Designing a nanobody against a HicA family toxin

The binder covered a mixed surface on a HicA family toxin from a type II toxin-antitoxin system of Oscillatoriales. The site took in a helix bearing hydrophobic and polar side chains, the strands beside it, several loops and part of the C-terminal end. All structures and outcomes here were computed, and none was checked by experiment.

Target sequence: MPTSGFYKLPELDLSDIAIEDVINYVTNHGWKPSKNHSSHLLIFDGPVDNYGEPIRLVLPTNHNYTDAELRMTEAIDLLANVEERDHQEILESLKEIQKQYVSN

Starting nanobody: EVQLVESGGGLVQPGGSLRLSCTASGMDNVIMAMGWYRQAPGNQRELAATIDLMEGPKYADSVKGRFTISRDKNTVYLQMNSLKPEDTAVYYCHLALADDWDDVEEYWGQGTQVTVSS

Computed backbone of the complex, before any changes:
């Protein structure tokens, strides 16, 4: 993808981020499971875009899939753009979700 | 493949406490839920407590206020306080893995005995 439409994802450190953290995050932020089905993917519907269509966030269902890291990066990038927040802020919020799972 | 290793059962007097744990291994799928079902002699297996990734903890009415479920990654814990003789049962770890919203695979542990008696 050339020019200003040159599609380039950020390089993110995902070593401390589980797929479950993102699921919990988006669930707590109003995203809903999508009715659209695709094997090996969990798809969420979020806020509507300028055309009235729900923005979709796609997550892998398995940490070892060859595309898992790419899909996680794409999901976090989407969240940053939708929420108009820095990627690092999203990552920090995801790490706080982990702390909420550890009870007792 | 997928393995569930349960621990923490045993014999305790009424009013006592036990802490069950269950660790899932041998898979890399998203864990949608982990929890505990129990089966007393002569009864059907029933939910005791579960923790769902999206909906949080859920408890059978008979254990509310006495049992607390929690999860740390691949391990689920059940803190059982104020135990009663009617809590005597085999407690089975339950694991739910997702492939998509409509395709959930369930796994069960071999069970750990909890006996509450004087």
């Amino acid at each position: 993808m050339p020019t200003s439409g040159f599609y380039k994802l950020p390089e993110l450190d995902l070593s401390d981020i589980a797929i479950e953290d993102v699921i919990n995050y988006v669930t707590n932020h109003g995203w809903k499971p999508s009715k659209n089905h695709s094997s090996h993917l969990l798809i969420f519907d979020g806020p509507v875009d300028n055309y009235g269509e729900p923005i979709r966030l796609v997550l892998p269902t398995n940490h070892n899939y060859t595309d898992a890291e790419l899909r996680m990066t794409e999901a976090i990038d989407l969240l940053a753009n939708v929420e108009e927040r820095d990627h690092q802020e999203i990552l920090e919020s995801l790490k706080e979700i982990q702390k909420q799972y550890v009870s007792n | 493949e997928v393995q569930l290793v349960e621990s923490g059962g045993g014999l305790v007097q009424p009013g006592g406490s036990l802490r069950l744990s269950c660790t899932a291994s041998g898979m890399d799928n998203v864990i949608m839920a982990m929890g505990w079902y129990r089966q007393a002699p002569g009864n059907q297996r029933e939910l005791a407590a579960t923790i769902d990734l999206m909906e949080g903890p859920k408890y059978a009415d008979s254990v509310k206020g006495r049992f607390t479920i929690s999860r740390d990654k691949n391990t689920v814990y059940l803190q059982m306080n104020s135990l009663k003789p009617e809590d005597t049962a085999v407690y089975y770890c339950h694991l739910a893995l997702a492939d998509d919203w409509d395709d959930v695979e369930e796994y069960w542990g071999q069970g750990t005995q909890v006996t509450v008696s004087s």

Residues are numbered sequentially along each chain, without an antibody numbering scheme. In the starting model, the binder's CDR1 ran along target residues T61 to N64 and reached I19, E20 and I23 on the helix. CDR2 lay against the same helix, and CDR3 met the stretch from H37 to F44, along with P33. Every substitution below was in the binder.

When V30H was introduced into the starting design, predicted binding was greatly weakened. The valine in CDR1 had nestled among target I19, E20, I23 and T61, with its backbone hydrogen-bonded to that of T61. The histidine variant could not be placed reliably on the target, which suggested that a larger, polar ring suited this partly hydrophobic spot poorly.

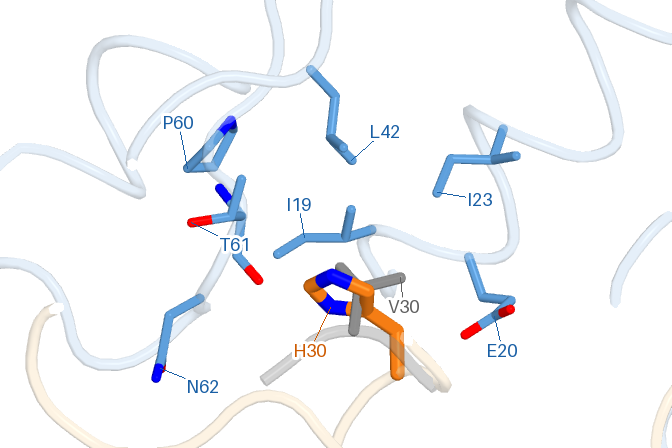
V30H near target I19, E20, I23 and T61, with the old side chain gray, the new one orange and target residues blue. Only one of the repeated predictions is pictured each time, with dashes for its possible hydrogen bonds; some don't hold up in repeat predictions, and the text doesn't count them.

D52I/A98L/D100S was expected to improve binding, and it became the best design so far. In CDR3, A98 had only grazed target L42, whereas the leucine rested against it, a natural hydrophobic pairing. Position 52 had no lasting target contact before or after, and position 100 stayed marginal. The backbone hydrogen bond to target N24 shifted from binder L53 to M54, and binder D99 loosened its hold on target H40. This variant alone could not apportion the gain among its substitutions.

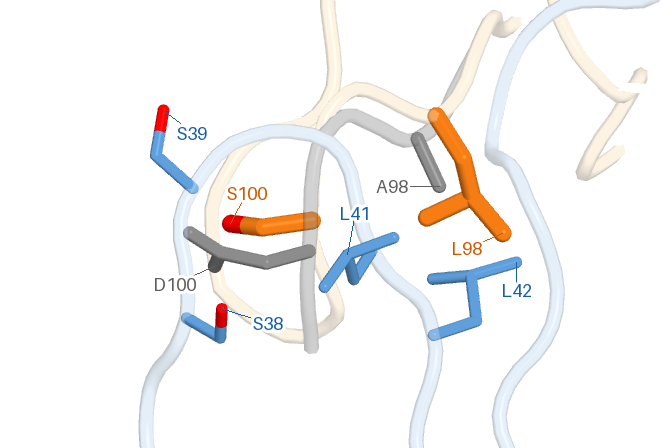
D100S and A98L beside target S38, S39, L41 and L42.

Variant P57Y had a predicted affinity similar to that of the best design so far, and was not kept. The CDR2 proline had made no persistent contact, while the tyrosine lay against target Q100 and hydrogen-bonded to its backbone. These added contacts brought no evident benefit.

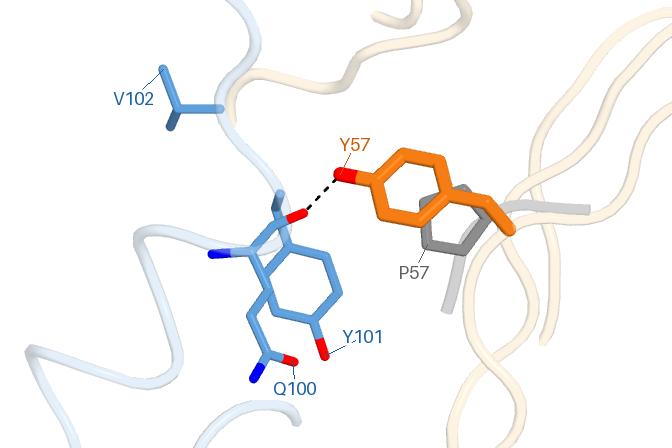
P57Y beside target Q100, Y101 and V102.

With L98A/D99T/W101L, modelled binding went down. The alanine gave up the contact with target L42, and position 99 remained peripheral. Leucine at 101 still met target P33, L42 and F44, but it had no counterpart to the indole NH and lost the tryptophan's hydrogen bond to the I43 backbone. Binder V30 also drew away from target I23. Any of these losses could have contributed.

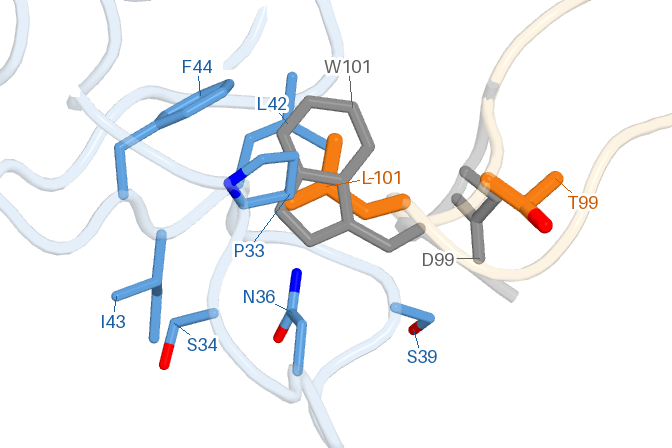
W101L and D99T near target P33, S39, L42, I43 and F44.

The binder bearing D99L outperformed the best design so far in predicted binding and replaced it. The aspartate had only brushed target H40, L41, T61 and Y65, and the leucine similarly skimmed S39 and T61, while binder V30 lost its contact with target I23. The contacts did not explain the gain, though removing a charge that lacked a firm partner may have helped.

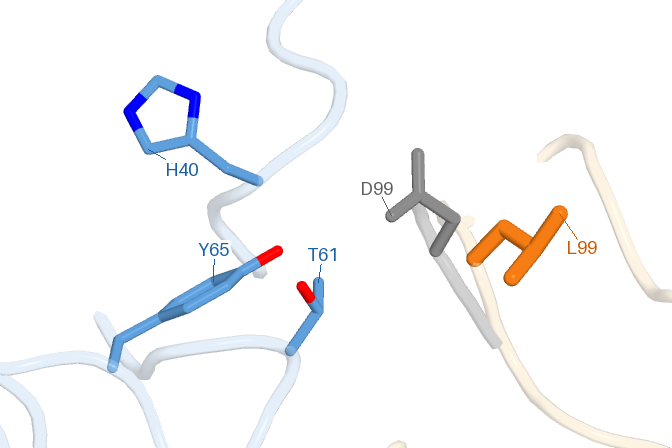
D99L near target H40, T61 and Y65.

Taking on V30N/I31Y/W101T resulted in a large loss of predicted binding, and no dependable binding mode emerged. The substitutions fell on the valine at the target helix, the neighboring isoleucine whose backbone bonded to target E20, and the tryptophan spanning target P33, L42 and F44. Their separate effects could not be read from this variant.

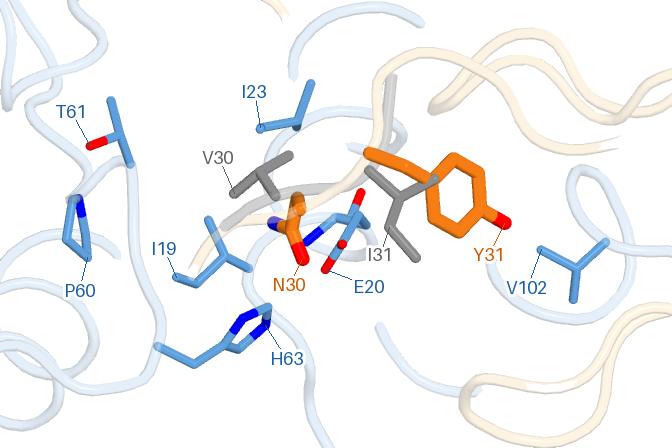
V30N and I31Y, laid onto the earlier design's pose, near target I19, E20, I23 and T61.

When V30N was introduced alone, computed binding was again greatly weakened. The asparagine still touched target I19 and E20, and it hydrogen-bonded to H63 and the T61 backbone. Binder D28 and N29 gained hydrogen bonds as well. However, the valine's close fit against T61 and the backbone-to-backbone bond with it were gone. The extra polar contacts apparently could not replace a compact hydrophobic side chain and that main-chain pairing.

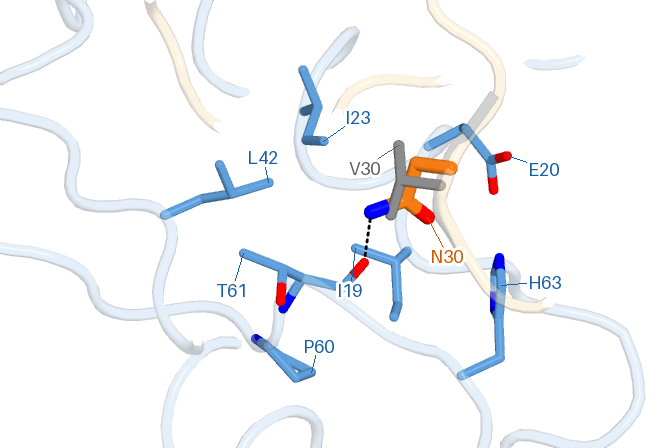
V30N among target I19, E20, I23, T61 and H63.

I31M/L53Y/L98D was expected to weaken binding severely, and its position on the target was uncertain. Previously, binder I31 had bonded through its backbone to target E20, L53 had leaned on E20 and I23, and L98 had covered L42. A bulky ring against the helix and a charge beside a leucine were both plausible liabilities, but neither was tested alone.

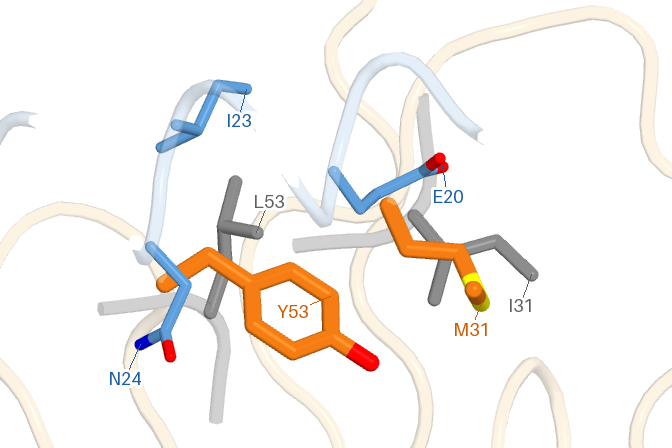
L53Y and I31M near target E20, I23 and N24.

Variant G56F had a far lower predicted affinity than the best design so far, with no trustworthy placement. The CDR2 glycine had made only slight contact with target Y101. The loop may have needed glycine's backbone freedom, or there may have been no room for a ring.

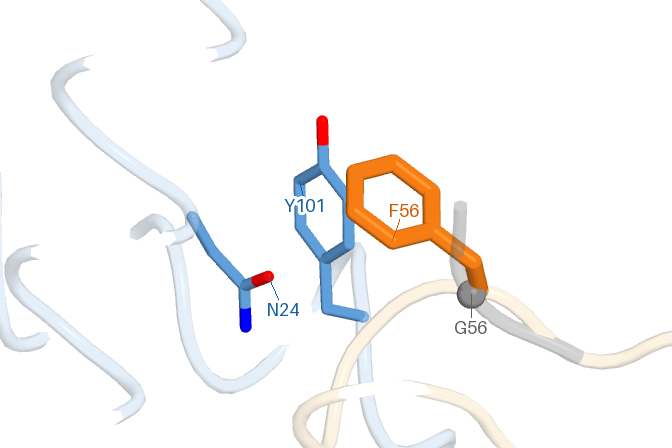
G56F, laid onto the earlier design's pose, near target N24 and Y101.

With L98A alone, modelled binding went down. The alanine left target L42 and merely grazed T61, and binder M54 lost its backbone bond to target N24. Binder V30 picked up contacts with target I23 and L42, and binder L99 formed a backbone bond with H40, but these did not compensate. This reversal isolated the value of leucine at 98, probably as hydrophobic cover for L42.

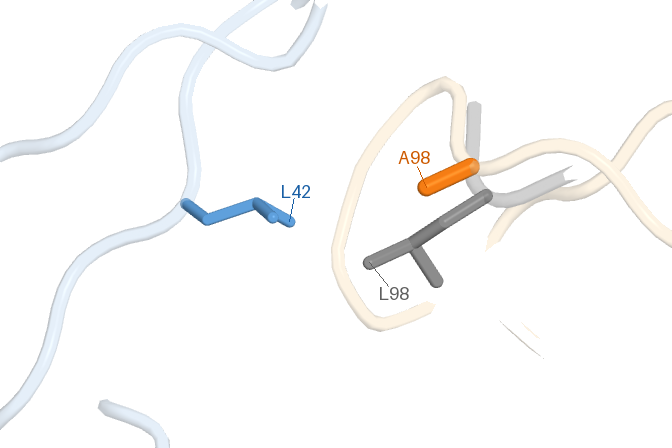
L98A beside target L42.

The binder bearing L53I/P57K/S100T fell far short of the best design so far in predicted binding. The isoleucine kept the leucine's contacts with target E20 and I23, the lysine stayed at the fringe near S103 and N104, and the threonine settled against S39. Binder S70 gained a contact with target V102, while W101 lost its hydrogen bond to the target's I43 backbone. That loss may have mattered, but the contacts did not point to a particular substitution.

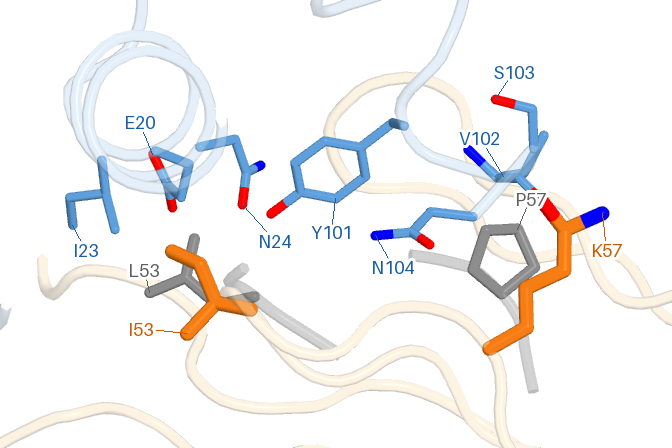
L53I and P57K near target E20, I23, N24, S103 and N104.

Taking on M54S resulted in a large loss of predicted binding. The methionine had stretched across target I23, T27 and F44, linking helix and strand. Serine kept the backbone bond to N24 and the contact with T27 but no longer reached I23 or F44. Binder W101 again lost its bond to target I43, and a new contact between binder N29 and target N62 did not make up the difference. A long nonpolar side chain seemed necessary to fill this space.

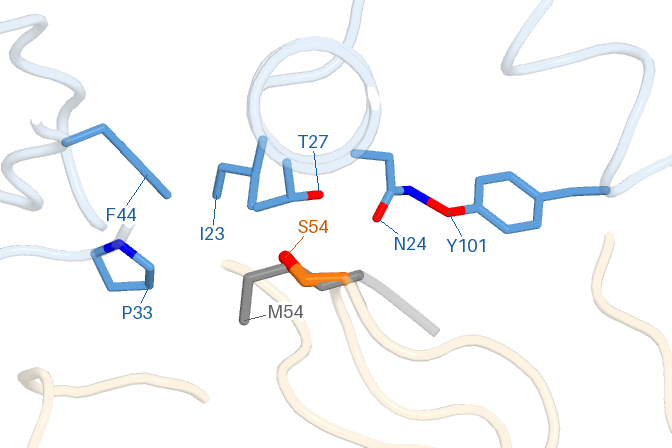
M54S among target I23, N24, T27 and F44.

When V30K/E55F/P57T was introduced, predicted binding was greatly weakened and the complex could not be modelled with confidence. Binder E55 and P57 had only skirted the target around Y101, whereas V30 had been closely fitted. Given the histidine and asparagine results, the long, charged lysine was the likeliest cause, although it was not isolated.

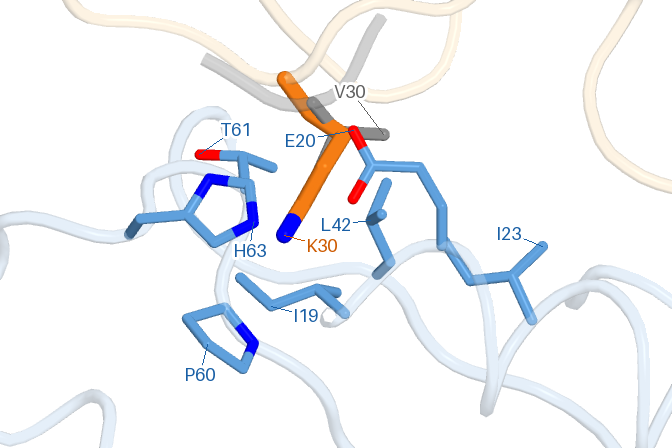
V30K, laid onto the earlier design's pose, near target I19, E20, I23 and T61.

I51V/L53H/W101V was expected to weaken binding sharply, and it too lacked a reliable placement. Binder I51 had touched target V102, L53 had lain on the helix, and W101 had covered P33, L42 and F44. Valine at 101 offered much less surface and no side-chain hydrogen bond donor, though the other substitutions could also have been responsible.

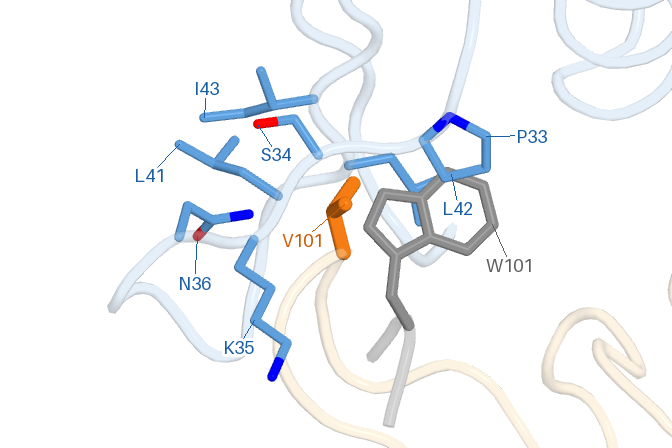
W101V near target P33, L42 and I43.

Variant D28G had a higher predicted affinity and became the best design so far. The glycine kept the aspartate's backbone hydrogen bonding with target H63 and gave up its contact with N64, while binder V30 regained target I23. The useful interaction at this position thus appeared to come from the main chain, and glycine may have let CDR1 sit more comfortably.

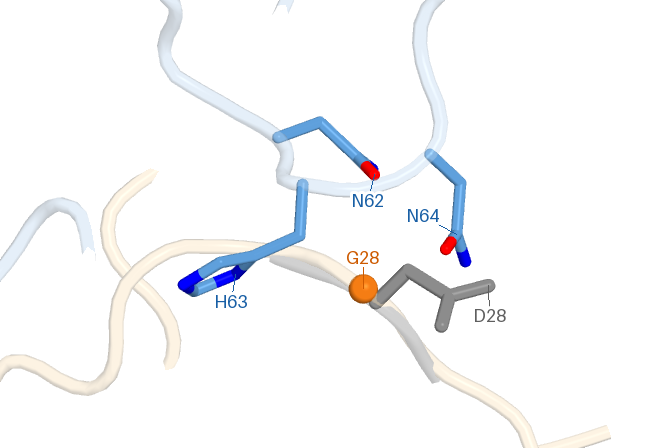
D28G beside target N62, H63 and N64.

With G56Y, modelled binding went down steeply. The tyrosine made no lasting target contact where glycine had grazed Y101, and binder M54 came away from target F44. Together with G56F, this suggested that an aromatic residue here disturbed CDR2 and offered nothing in return.

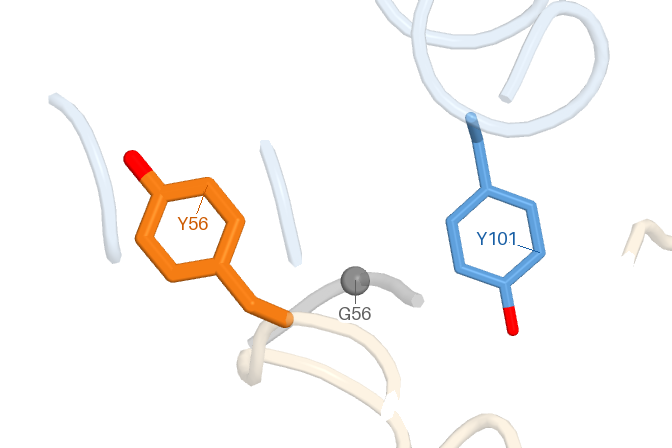
G56Y near target Y101.

The best design overall carried D28G/D52I/A98L/D99L/D100S. It was predicted to bind far better than the starting nanobody, and its interface was modelled with confidence.

Final nanobody: EVQLVESGGGLVQPGGSLRLSCTASGMGNVIMAMGWYRQAPGNQRELAATIILMEGPKYADSVKGRFTISRDKNTVYLQMNSLKPEDTAVYYCHLALLLSWDDVEEYWGQGTQVTVSS

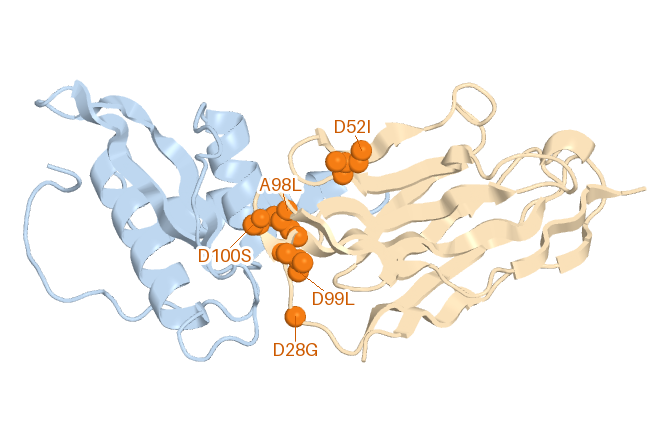
The final complex, with the target pale blue, the binder pale orange and side chains that differ from the start shown as orange spheres.

The predictions favored a binder that covered the target's hydrophobic residues with well-fitted nonpolar side chains. Single substitutions supported a compact valine at 30 against target I19, I23 and T61, a long methionine at 54 reaching I23 and F44, and a leucine at 98 on L42. Tryptophan at 101, covering target P33, L42 and F44 and bonding to the I43 backbone, and leucine at 53 on the helix also looked worth keeping, although they were only ever changed in combination.

Around this core, the final model held hydrogen bonds from the binder's backbone at 28, 30, 31 and 54 to target H63, T61, E20 and N24, respectively. Binder N29 also bonded to target N62, and in the framework R71 formed a salt bridge with E20 and S70 touched S103; none of these three positions was varied. The predictions preferred glycine at 28 and leucine at 99 to the original aspartates. They argued against polar replacements at 30, short side chains at 54 or 98, and aromatic residues in place of G56, and they gave no reward for the extra peripheral contacts of a tyrosine at 57.